Designing a nanobody against an Actinomycetes transposase

The surface this nanobody covers is a largely helical patch near the start of the target chain, where hydrophobic and charged side chains lie together. The target is a transposase from Actinomycetes, possibly a single domain of it.

Target sequence: MGRQSYSAEFRRKVLDLLAWGRSVAAVAHDLDLSDQSICNWRRQDRIDRGEAPGLSSAENHSRRRGR

Starting nanobody: QVQLQESGGGLVQAGGSLRLSCAASGNSISAYGFGWYRQAPGKEREFVAGIVDGLTIYADSVKGRFTISRDNAKNTVYLQMNSLKPEDTAVYYCAARLSGKTPRYWGQGTQVTVSS

Predicted complex (target, then binder):
């Protein structure tokens, strides 16, 4: 029962906190999150905003459903 | 856009407490995250605390001593500073940032001086 899922709203908040100038490691430590999770969320956010290549969150969701 | 006005700075003895306020005005204040930074003479401006909705983070140097909070009804952000040390002496700046955007808005700053 210790496993948590992270909503899109929560992920947005975490990324907003990074923009205040804290490192990924510091935010991860403060919020008891993994560095890798935050890095993955940051990469996906950049993709979703057209700043990096890759499938958007909407495209990933549709692709899984379409199989 | 948002305008920020800090208040509550002053002179306090080491070990004392002070509460800073940051009054925000403008459009869509509820969509902003807020933070506090500080800059001591001859040093770079450094992060102190941030709040996005109910989620808070702190610089290591202030954890356990400082608390950031927000009163949405008053559009005001607070920094409660306890157990103050001389090294907390700085100009404290309130900052606001719209979720997912890069530009930040800054207040003009309020001086906090902690004497030994």
């Amino acid at each position: 029962m210790g496993r948590q899922s992270y909503s899109a709203e929560f992920r947005r908040k975490v990324l907003d906190l990074l923009a205040w100038g804290r490192s990924v490691a510091a935010v991860a430590h403060d919020l008891d999150l993994s560095d890798q999770s935050i890095c993955n969320w940051r990469r996906q956010d950049r993709i979703d905003r057209g700043e990096a290549p890759g499938l958007s969150s909407a495209e990933n969701h549709s692709r899984r459903r379409g199989r | 856009q948002v305008q920020l006005q800090e208040s509550g700075g002053g002179l306090v003895q080491a070990g004392g407490s002070l509460r800073l306020s940051c009054a925000a005005s403008g459009n869509s204040i509820s969509a902003y995250g807020f933070g506090w930074y500080r800059q001591a003479p001859g040093k770079e401006r450094e992060f102190v605390a941030g709040i996005v909705d109910g989620l808070t983070i702190y610089a290591d140097s202030v954890k356990g001593r400082f608390t950031i909070s927000r009163d949405n009804a008053k559009n005001t952000v607070y920094l409660q500073m306890n157990s103050l040390k001389p090294e907390d002496t700085a100009v404290y700046y309130c900052a606001a940032r719209l979720s997912g955007k890069t530009p930040r808005y800054w207040g003009q700053g309020t001086q906090v001086t902690v004497s030994s």

All structures and binding changes here are computational predictions, not observations. Residues are numbered sequentially along each chain, without an antibody numbering scheme. Each round mutates the running best and is compared with it, beginning with the starting nanobody, for which the model finds no reliable binding pose.

What does G35Q in CDR1 do?

Prediction: Affinity decreases. Neither the glycine nor the glutamine version has a dependable pose, so contacts cannot explain the loss.

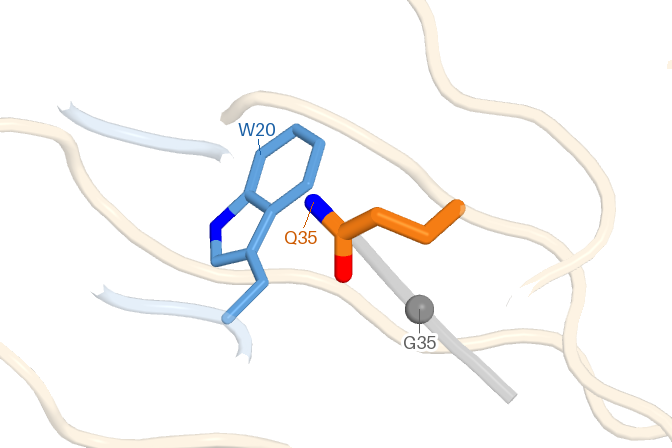
G35Q near target W20, with the old side chain in gray, the new one in orange and target residues in blue. Each close-up shows one of several predicted models, with close polar atoms joined by dashes; the text counts only contacts that most of the models share.

How does S99G in CDR3 fare?

Prediction: It scores below the running best. Glycine removes a hydroxyl and loosens the backbone, but with both poses uncertain, the cause is unclear.

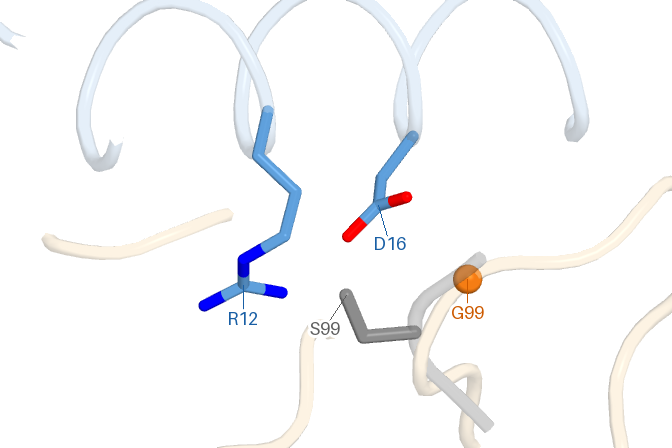
S99G with target R12 and D16.

What happens with G35A?

Prediction: The mutation is predicted to stabilize the complex. A credible pose emerges, with the new methyl group against target W20. A small hydrophobic group probably suits this indole ring better than a long, polar glutamine. G35A is carried forward.

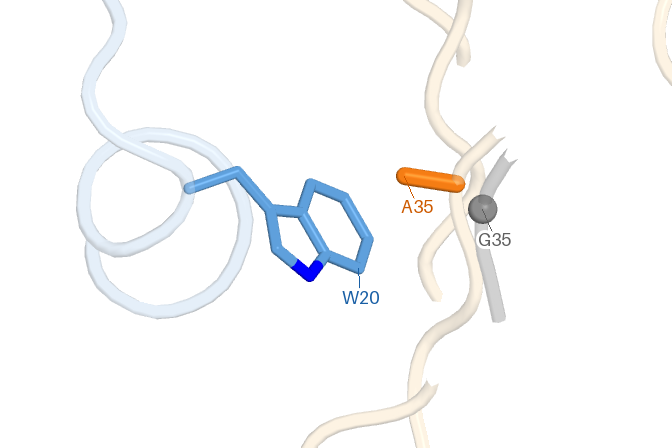
G35A beside target W20.

What follows from G33Y in CDR1?

Prediction: The variant scores below the running best. The glycine only grazes target W20, and with tyrosine the pose becomes unreliable. The ring may be too bulky here.

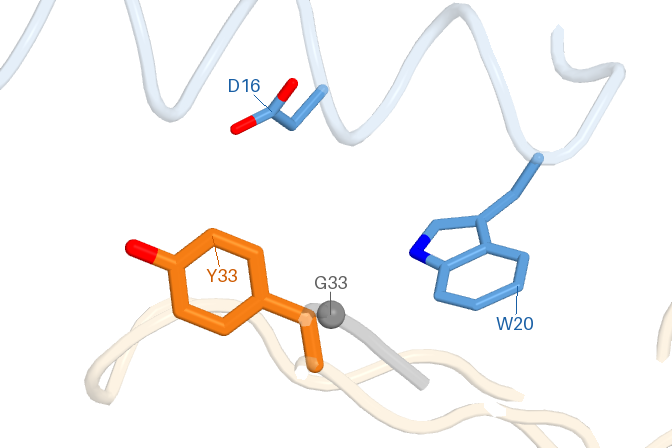
G33Y with target D16 and W20.

How does I51V+I57A in CDR2 compare?

Prediction: Predicted affinity decreases. Binder I51 brushes target L17, while I57 rests against target L17, R22 and D30. Shortening both leaves no trustworthy pose. Lost packing is plausible, though neither mutation can be blamed individually.

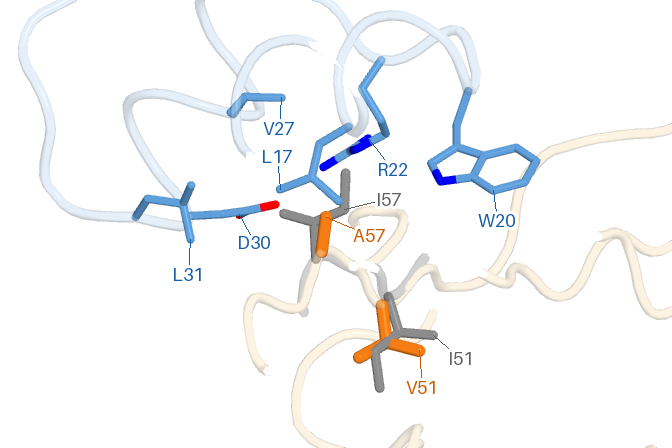
I51V+I57A with target L17, W20, R22, V27, D30 and L31.

What is the effect of S99T?

Prediction: It is predicted to destabilize the complex. The serine hydrogen-bonds to target D16, whereas threonine lies against target R12 instead. Binder R97 gains a salt bridge and a backbone hydrogen bond with D16, and binder I57 reaches target V27, so the contacts alone do not account for the decline.

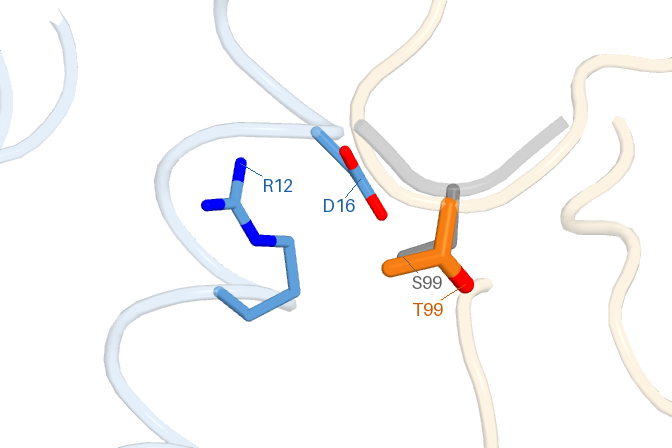
S99T with target R12 and D16.

What comes of R97W in CDR3?

Prediction: Predicted affinity decreases sharply. The arginine lies along target A19 and W20, and tryptophan yields no dependable pose. A rigid ring presumably fits poorly where a flexible chain did, and it also removes a positive charge near target D16.

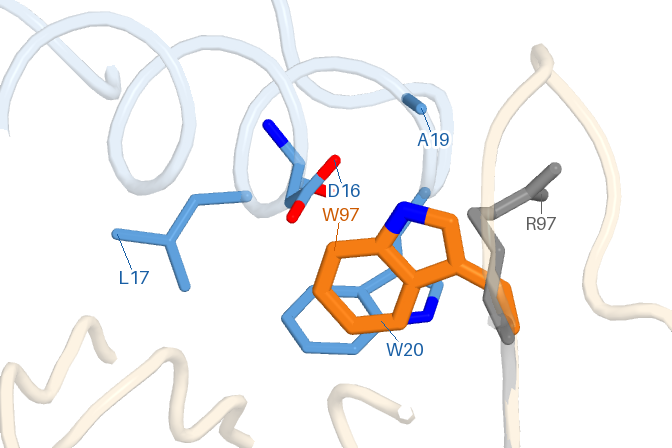
R97W overlaid on the running best's pose, with target D16, L17, A19 and W20.

How does L55G in CDR2 perform?

Prediction: It scores far below the running best. The leucine nestles against target F10, K13 and L17, and without it the pose is uncertain. Glycine probably leaves this largely hydrophobic spot unfilled.

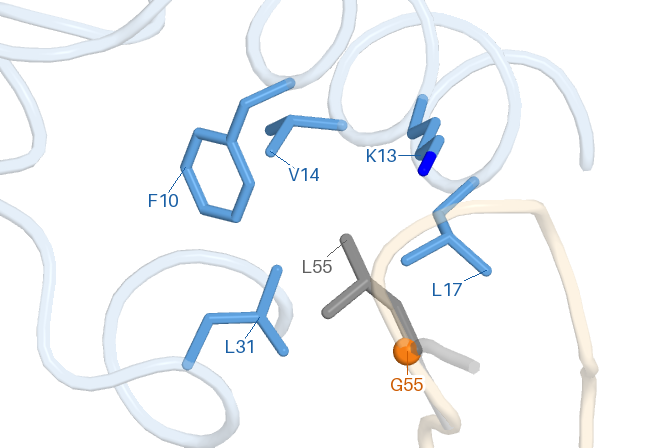
L55G overlaid on the running best's pose, with target F10, K13, V14, L17 and L31.

What does F34V in CDR1 change?

Prediction: Predicted affinity decreases. The phenylalanine has only a glancing contact with target W20, yet the valine variant cannot be placed reliably. The ring may support the nanobody's own structure.

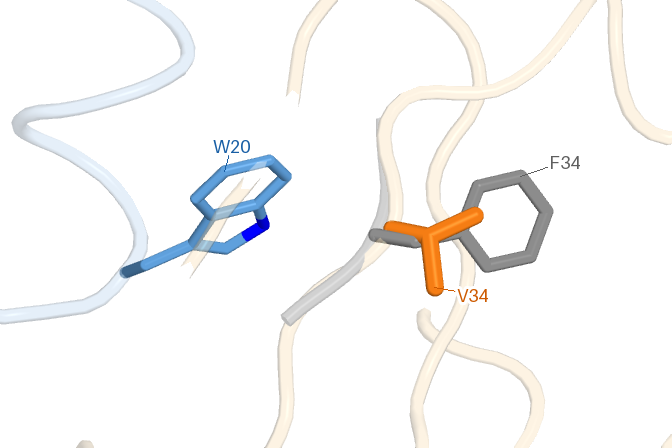
F34V near target W20.

What happens with T56K+I57T in CDR2?

Prediction: The pair is predicted to stabilize the complex. Threonine 57 keeps the isoleucine's packing against target R22 and D30 and adds hydrogen bonds to both, although positions 55 and 57 lose their packing on target L17. Lysine 56 skims target D30 and L31, where the old threonine skimmed only L31. A hydroxyl seems well suited to this charged edge, but neither mutation is tested alone. Both join the running best.

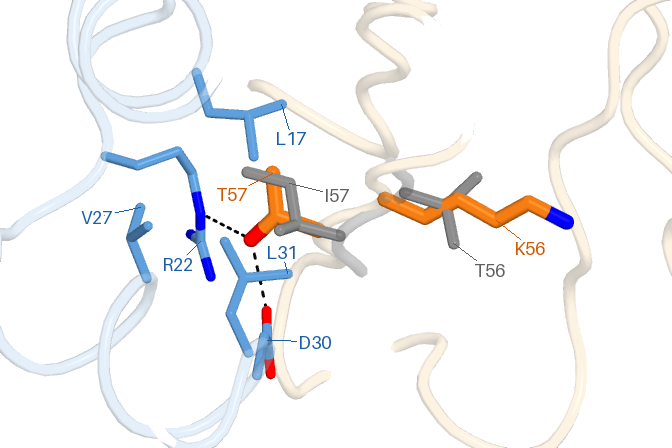
T56K+I57T with target L17, R22, V27, D30 and L31.

How does S99M compare?

Prediction: Predicted affinity is essentially unchanged. Methionine trades the serine's hydrogen bond to target D16 for packing against it. Meanwhile, binder R97 forms a salt bridge with D16, and binder R104 hydrogen-bonds to the backbone of target A19. These gains may offset the lost bond. Serine stays.

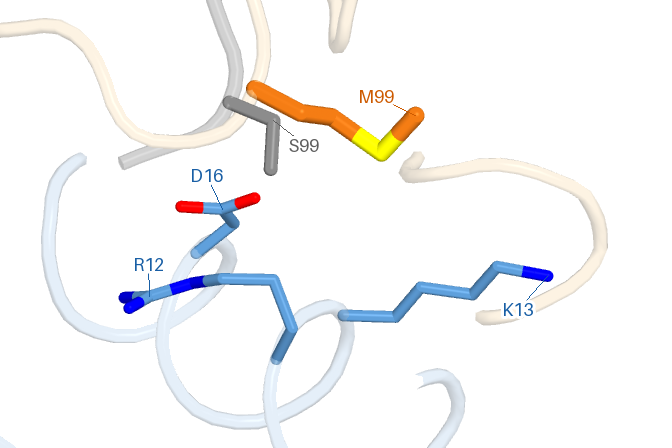
S99M with target R12, K13 and D16.

What is the effect of A35P?

Prediction: It is predicted to destabilize the complex severely. Alanine sits against target W20, while proline gives no credible pose. Proline restricts the backbone and lacks an amide hydrogen, so it may distort the strand here.

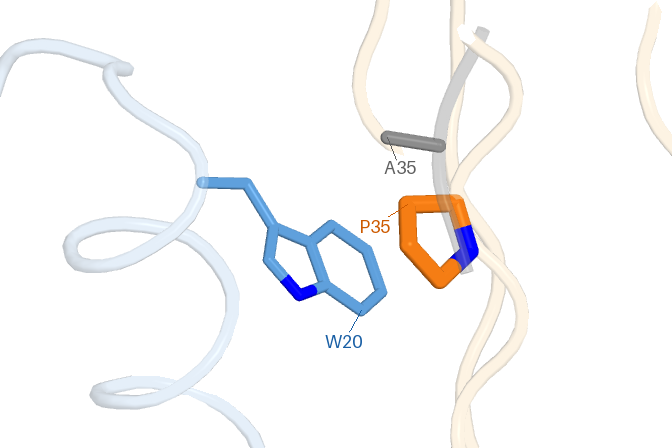
A35P beside target W20.

How does L55H fare?

Prediction: It scores well below the running best, by a large margin. The leucine now contacts target F10, K13 and L31, and histidine leaves the pose unresolved. Since glycine also fares badly, the site appears to need bulk that is specifically nonpolar.

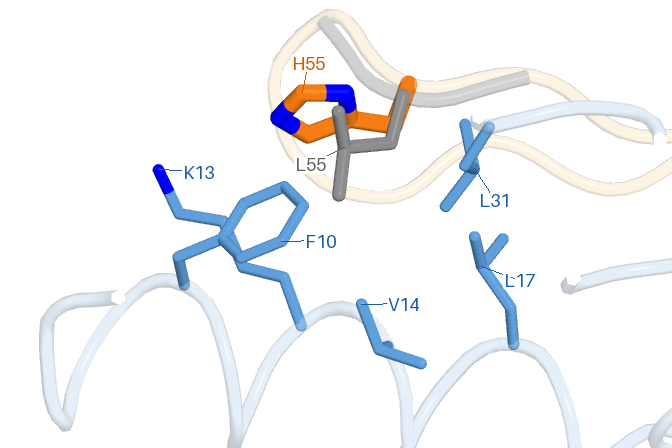
L55H with target F10, K13, V14, L17 and L31.

What follows from A35I+L55Q?

Prediction: Predicted affinity decreases steeply. Alanine's contact with target W20 and leucine's with target F10, K13 and L31 give way to an uncertain pose. Isoleucine may crowd the indole, and glutamine may be too polar, but their effects cannot be separated.

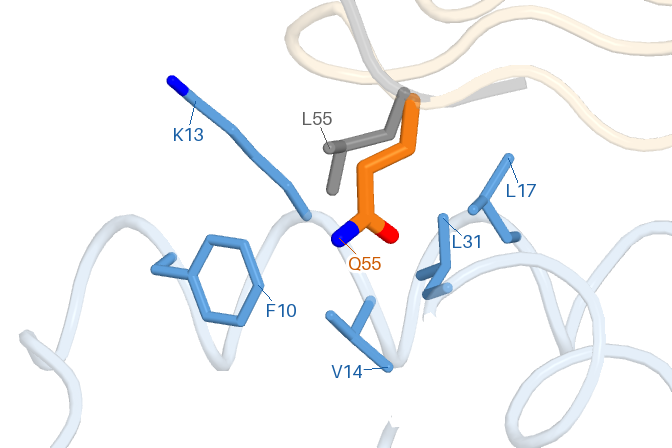
L55Q overlaid on the running best's pose, with target F10, K13, V14, L17 and L31.

What does V52S in CDR2 do?

Prediction: Predicted affinity increases. The valine lies against target K13, D16 and L17. Serine keeps the K13 and L17 contacts and adds a hydrogen bond to the K13 backbone, while binder L55 gains contact with target V14. The smaller, polar side chain may let the loop settle closer to the helix. V52S is carried forward.

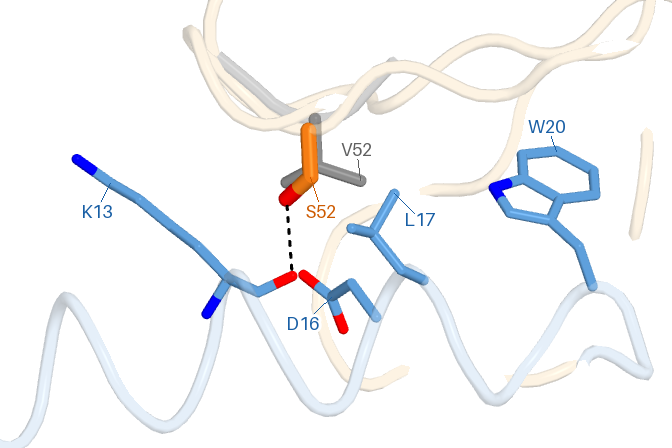
V52S with target K13, D16, L17 and W20.

What comes of G33N?

Prediction: It scores about level with the running best. The glycine barely reaches target W20, whereas asparagine touches target D16 and hydrogen-bonds to it. The cost of taking these polar groups out of water may cancel the gain. Glycine stays.

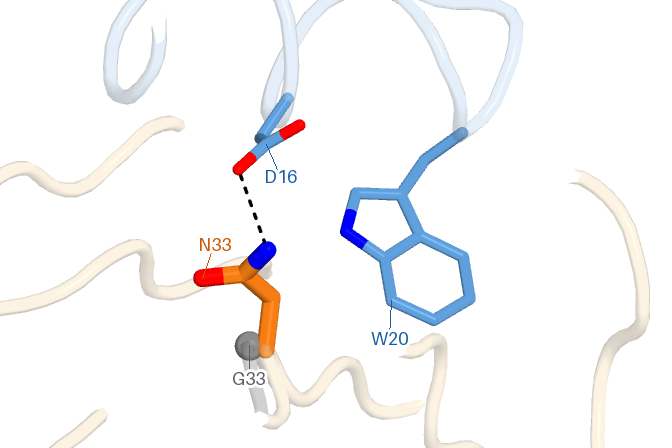
G33N with target D16 and W20.

The best design overall is G35A+V52S+T56K+I57T. It scores far above the starting nanobody, and its modelled interface carries moderate confidence.

Final nanobody: QVQLQESGGGLVQAGGSLRLSCAASGNSISAYGFAWYRQAPGKEREFVAGISDGLKTYADSVKGRFTISRDNAKNTVYLQMNSLKPEDTAVYYCAARLSGKTPRYWGQGTQVTVSS

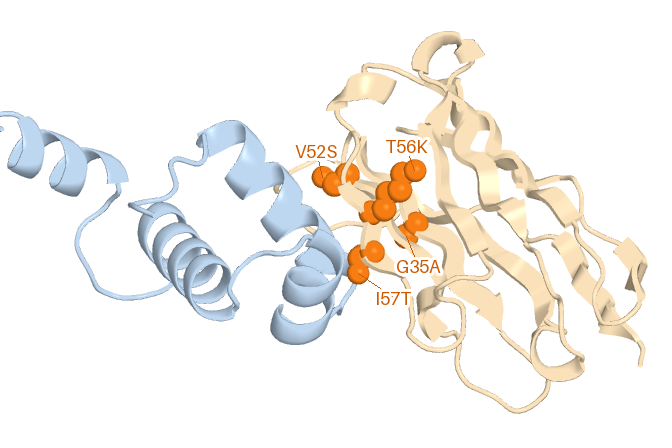
The final complex, with the target in pale blue, the nanobody in pale orange and side chains that differ from the start as orange spheres.

The predictions favor a binder that encloses target W20, here with A35, Y37, F47, A95, R97 and R104. Position 35 does best with a small alanine, and position 97 prefers arginine to tryptophan. Target F10, K13, V14 and L31 form a second anchor, which favors a hydrophobic leucine at binder position 55.

Around these anchors, the predictions favor small hydrogen-bonding side chains: binder S52 at the backbone of target K13, and T57, introduced with K56, at target R22 and D30. Binder D53 and K63 form salt bridges with target K13 and D30 respectively, though neither is mutated. Binder S99 and G100 hydrogen-bond to target D16, but methionine serves about as well at 99, and an extra bond from position 33 brings no predicted gain.

The changes to avoid in the binder are glycine or polar residues at 55, proline or glutamine at 35, large rings at 33 and 97, valine at 34, and glycine or threonine at 99.